Side-chain swaps in a minibinder against a VCBS repeat-containing protein

The target is a VCBS repeat-containing protein from an unclassified Desulfotomaculum.

Target sequence: MTGGKKYVLFCALFFLFGLTSGYQTKSSLQDNAGTVIQAENVPAAEYFLKTFPDKKIITLSGSDLNNDGKKDLVVIYKENSKKNRMLVVLNLPGKYQCTNSFPAPVSNQLITFRDIDRKPPVEFVVQGMKDAKVGYAVYRVEGALLEDLFGRGMNYCC

Starting binder sequence: MLEIKNREDLERIADELSKDPNPDERKLIMVRLALFILDEEPDARLYFGEDKDGLYVDVETPDSTKRYRLEFDEDFGGIVLKEELR

Backbone model:
């Protein structure tokens, strides 16, 4: 018992060519704003990166968004140097599936889960800043699609 | 101007509009936005309106009334609230 701890620690430090393997997994997630990804969210985040290998995750948060008892993943990612987007990775029976995407804030991103209309499934709020303005967007999953609850009738420039 | 007096009435209105096959989508969005604001400021009274400069909401608390301009930002993908100094 006691001898195994000493050797396990020593081997882990010096045989870390798995550091390269574990580093690849952590490096892919670490490139996305240095946020520690909860273990339960790693498979969905990996699916996103496999699906979009050139996109960089900015932030993410998990919750059950279609009332099926499994956590889904809201992903805010960099589209280019000036723009971010958001989609959901749905955790469906036997597979993952990405929804349609929407524009997302470029800084101070916060994802929260709210029951705005007191009905399942929960909505989620994406808030953040652009050019010193604070904004809010609210979404609901419907089937395999995101519904924009704030933008549909407001989609015009004042 | 739309005065918002009761969160429970707003929840009922949102439910009715969500079930309407041809809803007033702007009204539904405004009701949802009101519910969102009331979660943050439960004691506030809300007044929605529109003038030549666009849509706004007045958030009245016992201490103050603040006007926020409502703008849809395409690059943000949502509603931006900007406090209007008066």
């Amino acid at each position: 018992m006691t001898g195994g701890k000493k050797y396990v620690l020593f081997c882990a430090l010096f045989f870390l060519f798995g550091l390269t393997s574990g580093y690849q997994t952590k490096s892919s997630l670490q490139d996305n704003a240095g946020t520690v990804i909860q273990a339960e969210n790693v498979p969905a985040a990996e699916y996103f990166l496999k699906t979009f290998p050139d996109k960089k995750i900015i932030t993410l948060s998990g919750s059950d968004l279609n009332n099926d008892g499994k956590k889904d993943l809201v992903v805010i990612y960099k589209e280019n140097s000036k723009k971010n987007r958001m989609l959901v990775v749905l955790n469906l029976p036997g597979k993952y599936q990405c929804t349609n995407s929407f524009p997302a804030p470029v800084s101070n991103q916060l994802i929260t889960f709210r029951d705005i209309d007191r009905k399942p499934p929960v909505e989620f709020v994406v808030q953040g800043m652009k050019d010193a303005k604070v904004g809010y967007a609210v979404y609901r999953v419907e089937g395999a699609l995101l519904e924009d609850l704030f933008g549909r009738g407001m989609n015009y420039c004042c | 101007m739309l005065e918002i007096k009761n969160r429970e009435d707003l929840e009922r209105i949102a439910d009715e509009l969500s079930k309407d096959p041809n809803p007033d989508e702007r009204k539904l969005i405004m009701v949802r936005l009101a519910l969102f604001i009331l979660d943050e400021e439960p004691d506030a009274r809300l007044y929605f309106g529109e003038d030549k400069d666009g849509l706004y909401v007045d958030v009245e608390t016992p201490d103050s009334t603040k006007r926020y301009r409502l703008e849809f930002d395409e690059d943000f993908g949502g509603i931006v609230l900007k406090e209007e100094l008066r």

All structures and binding effects here are computed rather than measured, so they may be mistaken.

1. Q: What does the swap E71M, in binder strand 4, do to the starting design?

A: Predicted binding is about the same, so the starting design remains the incumbent. Binder E71 forms a salt bridge with target K133, whereas the uncharged methionine finds no lasting partner. The binder also shifts, losing the bridge from its E11 to target R118 while its R32 gains a hydrogen bond to the backbone of target I116. The losses and gains may offset each other.

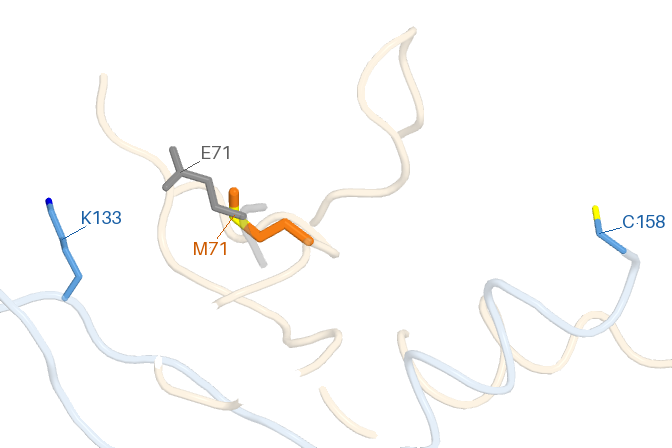
E71M near target K133 and C158, with the old side chain in gray, the new one in orange and target residues in blue. Dashes in these pictures mark polar contacts in a single prediction; some don't hold up in repeat predictions, and the text doesn't count them.

2. Q: How does the binder fare with V80L, in strand 5?

A: It is predicted to bind far better and becomes the incumbent. Valine touches target K133 and G135, while the longer leucine keeps only K133. The binder repositions, and its D75 and F76 lose contact with target K130 and Q127, respectively. Leucine may suit the new placement, but the contacts do not explain so large a gain.

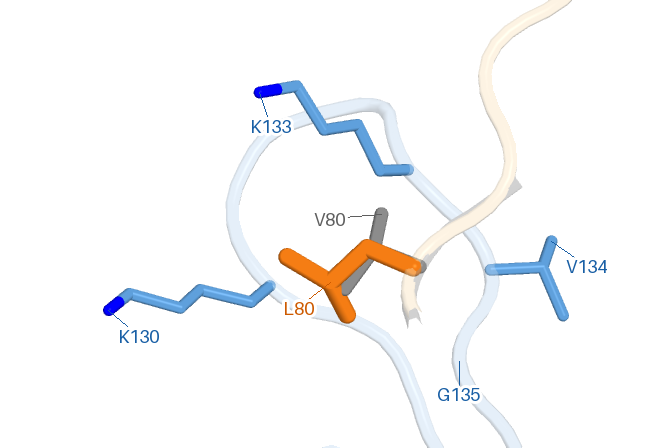
V80L beside target K130, K133, V134 and G135, with the old binder superimposed on the new pose.

3. Q: What follows from E41R+F76N, both in binder loops?

A: The pair is expected to reduce affinity sharply, and the incumbent stays. Before the swaps, binder E41 touches target Y7, and the ring of binder F76 rests against target P105, G128, G135 and Y136. Afterward the binder cannot be placed reliably, so its contacts are unknown. A small polar asparagine could be a poor substitute for that ring, but the simultaneous charge reversal prevents blaming either swap alone.

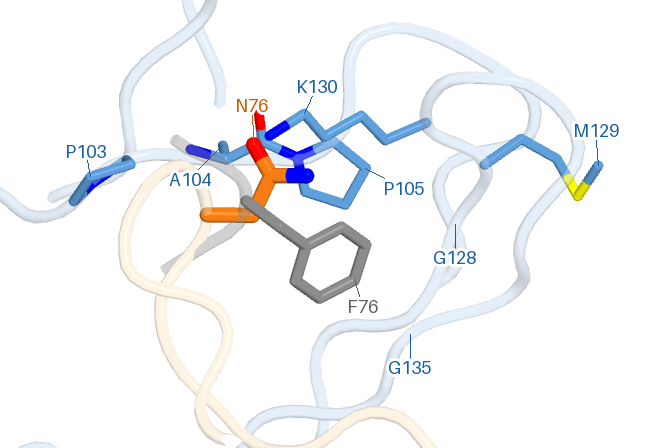
The F76N site, with target residues including P105, G128, M129 and G135.

4. Q: L35V shortens a hydrophobic side chain in binder helix 2. What is the effect?

A: A large gain in affinity is predicted, and L35V joins V80L in the incumbent. Both leucine and valine touch target I116, but the binder settles differently. Its S18 now meets target R118 and its R32 lies against target I116, while the salt bridge from its E40 to target R114 is among the contacts lost. The smaller side chain may allow a better overall fit around this part of the target.

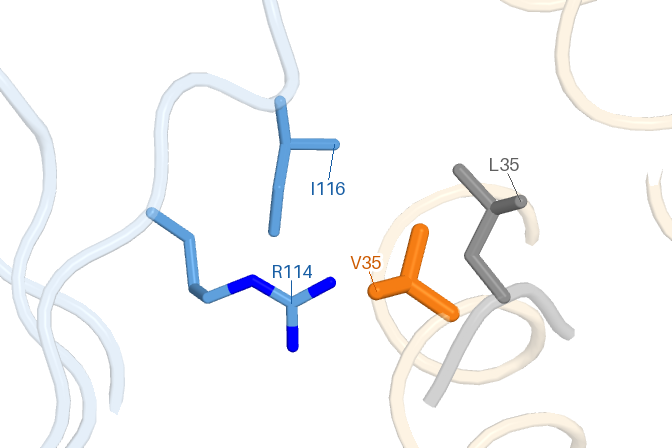
L35V next to target R114 and I116, with the old binder overlaid on the new pose.

5. Q: What happens when binder strand 4 takes D73P?

A: This design is predicted to bind far worse, so it is set aside. Binder D73 lies against target K130 and pairs with its positive charge, whereas proline makes no persistent contact. Binder F72 also loses target G151, and a new bridge from binder E71 to target K133 does not appear to compensate. Besides removing a charge, proline lacks a backbone NH and may distort the strand.

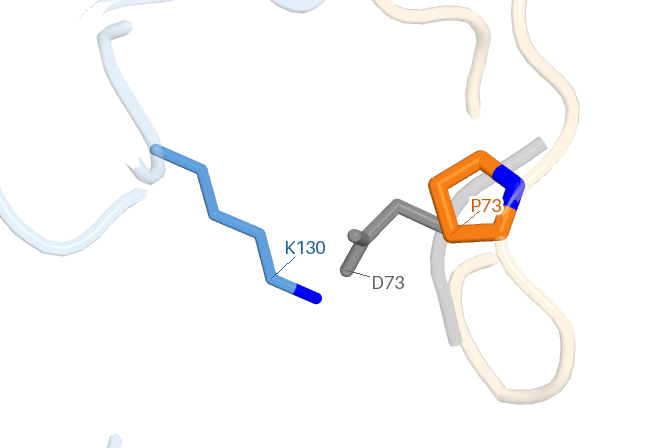
D73P alongside target K130.

6. Q: How does I29A, in binder helix 2, compare with the incumbent?

A: Expected affinity hardly changes, and the swap is not kept. Alanine touches target F150, G153 and M154 just as isoleucine does, and binder L28 picks up a contact with target D117. The full bulk of isoleucine seems unnecessary here.

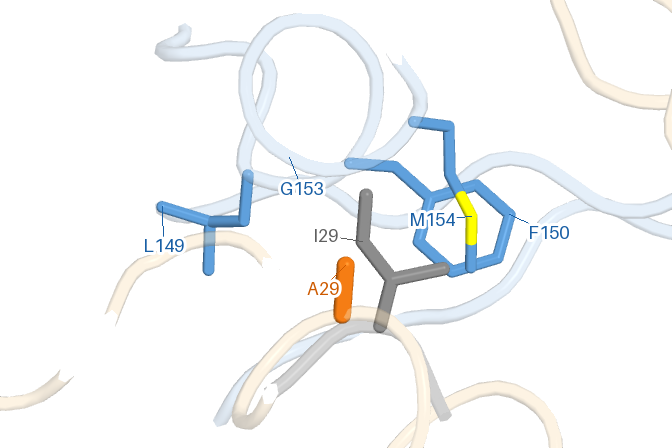
I29A with target L149, F150, G153 and M154.

7. Q: What comes of L81Q, in binder strand 5?

A: The swap is expected to reduce affinity greatly, so leucine stays. Both residues make a backbone-to-backbone hydrogen bond with target V134, but only leucine also nestles against target V134 and Y136. Strand pairing alone appears insufficient: these valine and tyrosine side chains probably need a nonpolar partner, a role the glutamine amide fills poorly.

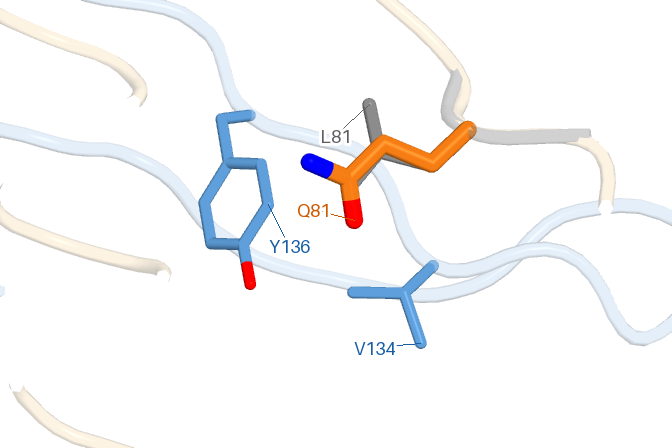
L81Q beside target V134 and Y136.

8. Q: In the same binder strand, what does I79M do?

A: The variant is predicted to bind worse and is dropped. Methionine preserves the backbone hydrogen bond to target Y136 and the contacts with target F150 and M154, though binder L33 loses touch with target Y136. The contacts at the swapped position do not explain the result. One possibility is that the beta-branched isoleucine holds the strand in shape better than flexible methionine.

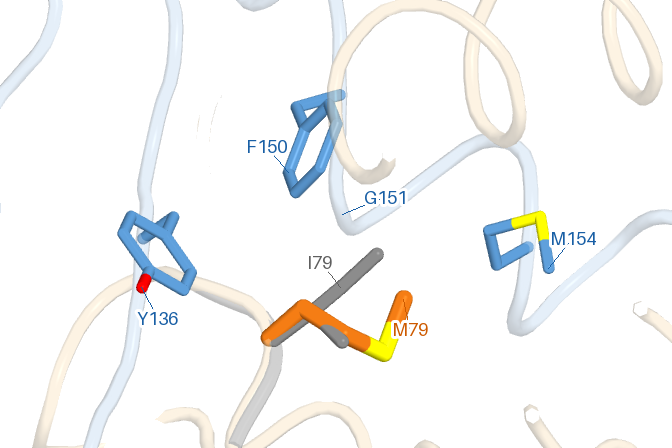
I79M among target Y136, F150, G151 and M154.

9. Q: G77F adds an aromatic ring to binder strand 5. How does this round turn out?

A: Predicted binding is worse, and the incumbent keeps its glycine. The backbone of binder G77 forms a hydrogen bond with target Y139. Phenylalanine gives this up and touches target F102, P103, D148 and R152, while binder D75 switches its salt bridge from target K83 to K130. The added surface apparently fails to repay the lost bond or the local rearrangement.

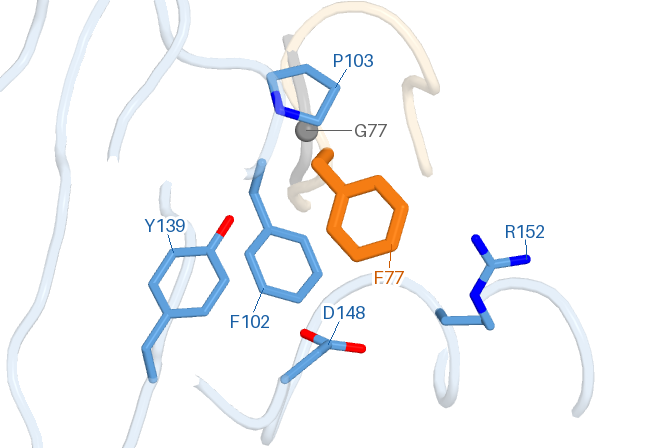
G77F with target F102, P103, Y139, D148 and R152.

10. Q: What is the result of E71Q, in binder strand 4?

A: The design is predicted to bind about as well as the incumbent, which stays. Binder E71 has no stable target partner at this stage, and glutamine only grazes target K133. Together with round 1, this suggests that a negative charge here matters little.

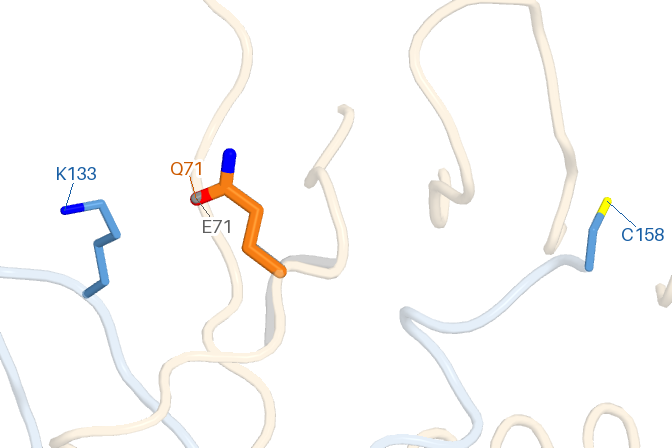
E71Q near target K133 and C158.

11. Q: How does the binder respond to D73Q+F76W, in strand 4 and the following loop?

A: It is predicted to bind much worse, and neither swap is retained. Glutamine replaces the salt bridge to target K130 with a hydrogen bond. The larger tryptophan keeps target P105, G128 and G135, but trades M129 and Y136 for A104 and Q127. The lost charge pair, the altered ring fit or both could be responsible.

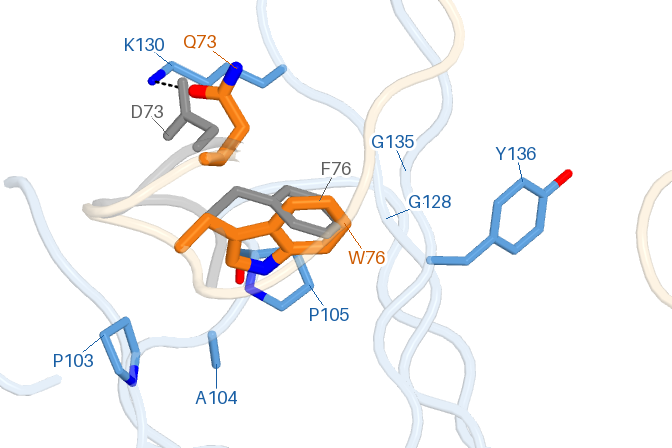
D73Q+F76W with target residues including A104, P105, G128, K130 and Y136.

12. Q: What does I29V+L55D, in binder helix 2 and strand 3, bring?

A: The pair is expected to enhance affinity, and both swaps enter the incumbent. Valine keeps target F150 but releases G153 and M154, while the change to aspartate moves binder position 55 from target M154 to C158. Binder L33 also loses target Y136. These contacts offer no clear reason for the gain, and since neither swap is tested alone, neither can take the credit.

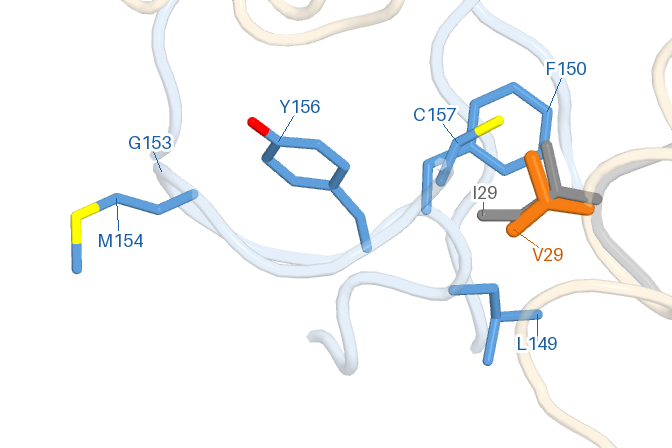
I29V with target residues including F150, G153 and M154.

13. Q: E50R reverses a charge in binder strand 2. What follows?

A: Predicted affinity is essentially level, leaving the incumbent in place. Glutamate only brushes target C158, whereas arginine forms a hydrogen bond to the backbone of target C157. That bond may gain little once the cost of ordering a long side chain and displacing water is paid.

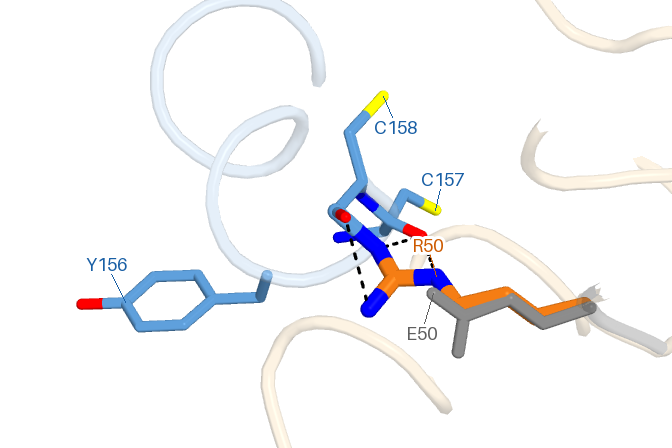
E50R beside target Y156, C157 and C158.

14. Q: Where does F36V+F76Y, in binder helix 2 and the loop before strand 5, leave the design?

A: Far worse binding is predicted, so both phenylalanines stay. Binder F36 spans target I116, V125, Y136, V138 and F150, of which valine reaches only V125 and Y136. Tyrosine at binder position 76 keeps most of the old ring's contacts and adds hydrogen bonds to the backbone of target G128 and G135, while binder L81 no longer rests against target V134. Reduced hydrophobic coverage is a plausible cause, but this round cannot separate the swaps.

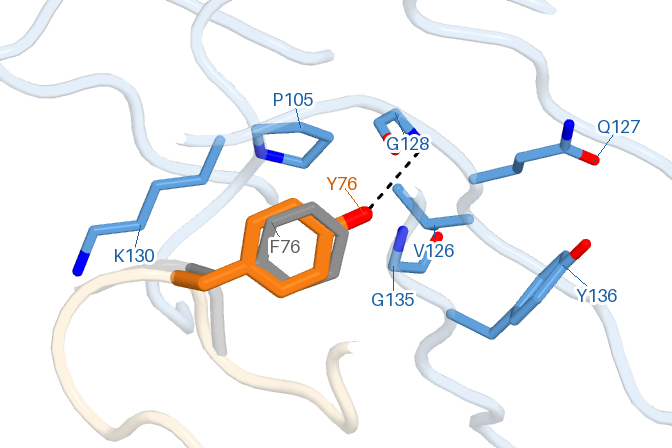
F76Y with target residues including P105, G128, K130, G135 and Y136.

15. Q: What does the single swap F36K do in binder helix 2?

A: It is expected to reduce affinity and is not adopted. Lysine still touches target V125 and Y136 and adds a hydrogen bond to T112, but it loses target I116, V138 and F150. Its positive charge also sits near target R114. Poorer coverage of the nonpolar patch and charge repulsion probably outweigh the new bond.

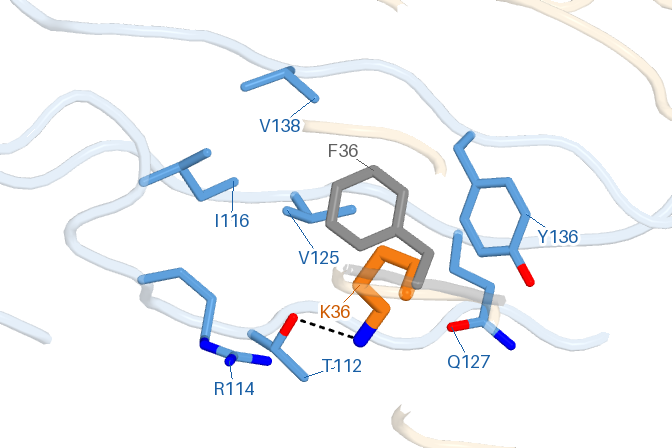
F36K with target residues including T112, R114, I116, V125, Y136 and V138.

16. Q: How does S18A, in binder helix 1, affect the design?

A: Binding is predicted to stay much the same, and the incumbent stands. Serine and alanine both lie against target R118, which suggests that the serine hydroxyl contributes little.

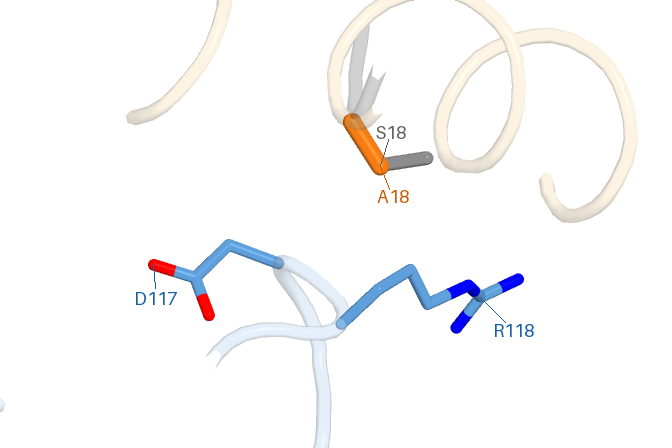
S18A next to target D117 and R118.

The best design overall is the incumbent from round 12. It carries I29V+L35V+L55D+V80L and is predicted to bind far better than the starting design, with a confidently modelled interface.

Final binder sequence: MLEIKNREDLERIADELSKDPNPDERKLVMVRLAVFILDEEPDARLYFGEDKDGDYVDVETPDSTKRYRLEFDEDFGGILLKEELR

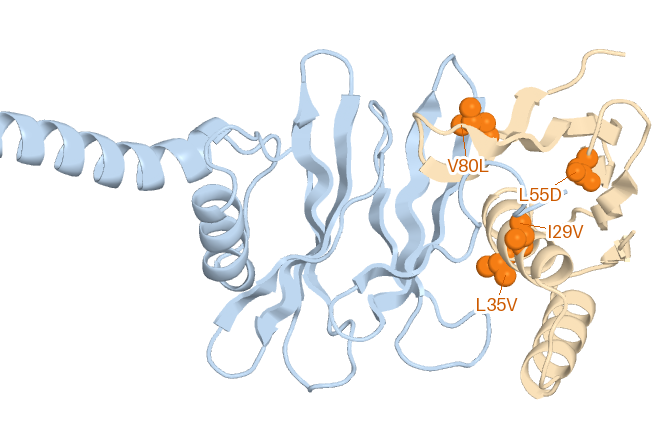
The whole final complex, with the target in pale blue, the binder in pale orange and the side chains that differ from the start as orange spheres.

Against this target, the predictions favor a binder strand that pairs with the backbone of target V134 and Y136 and supports that pairing with nonpolar side chains. On the binder, that means isoleucine over methionine at 79, leucine over valine at 80 and leucine over glutamine at 81, with glycine preferred to a bulky ring at 77.

In binder helix 2, they favor phenylalanine at 36 to cover the hydrophobic patch around target V125, Y136 and F150, and a compact valine at 35 against target I116. Binder position 29 tolerates a small side chain, and valine there is favored in combination with aspartate at 55. Binder D73, opposite target K130, and binder F76, against target P105 and G135, are best kept, although the evidence comes only from a proline swap and from paired swaps. Acidic binder residues also meet target K83, R114 and R118 in the final model, but no round tests them directly.

The changes to avoid, by these predictions, are polar or charged replacements at binder positions 36 and 81, proline at 73 and bulk at 77. The swaps tried at binder positions 18, 50 and 71 make little difference, and an extra hydrogen bond is no assurance of higher predicted affinity, particularly when hydrophobic contact is lost along the way.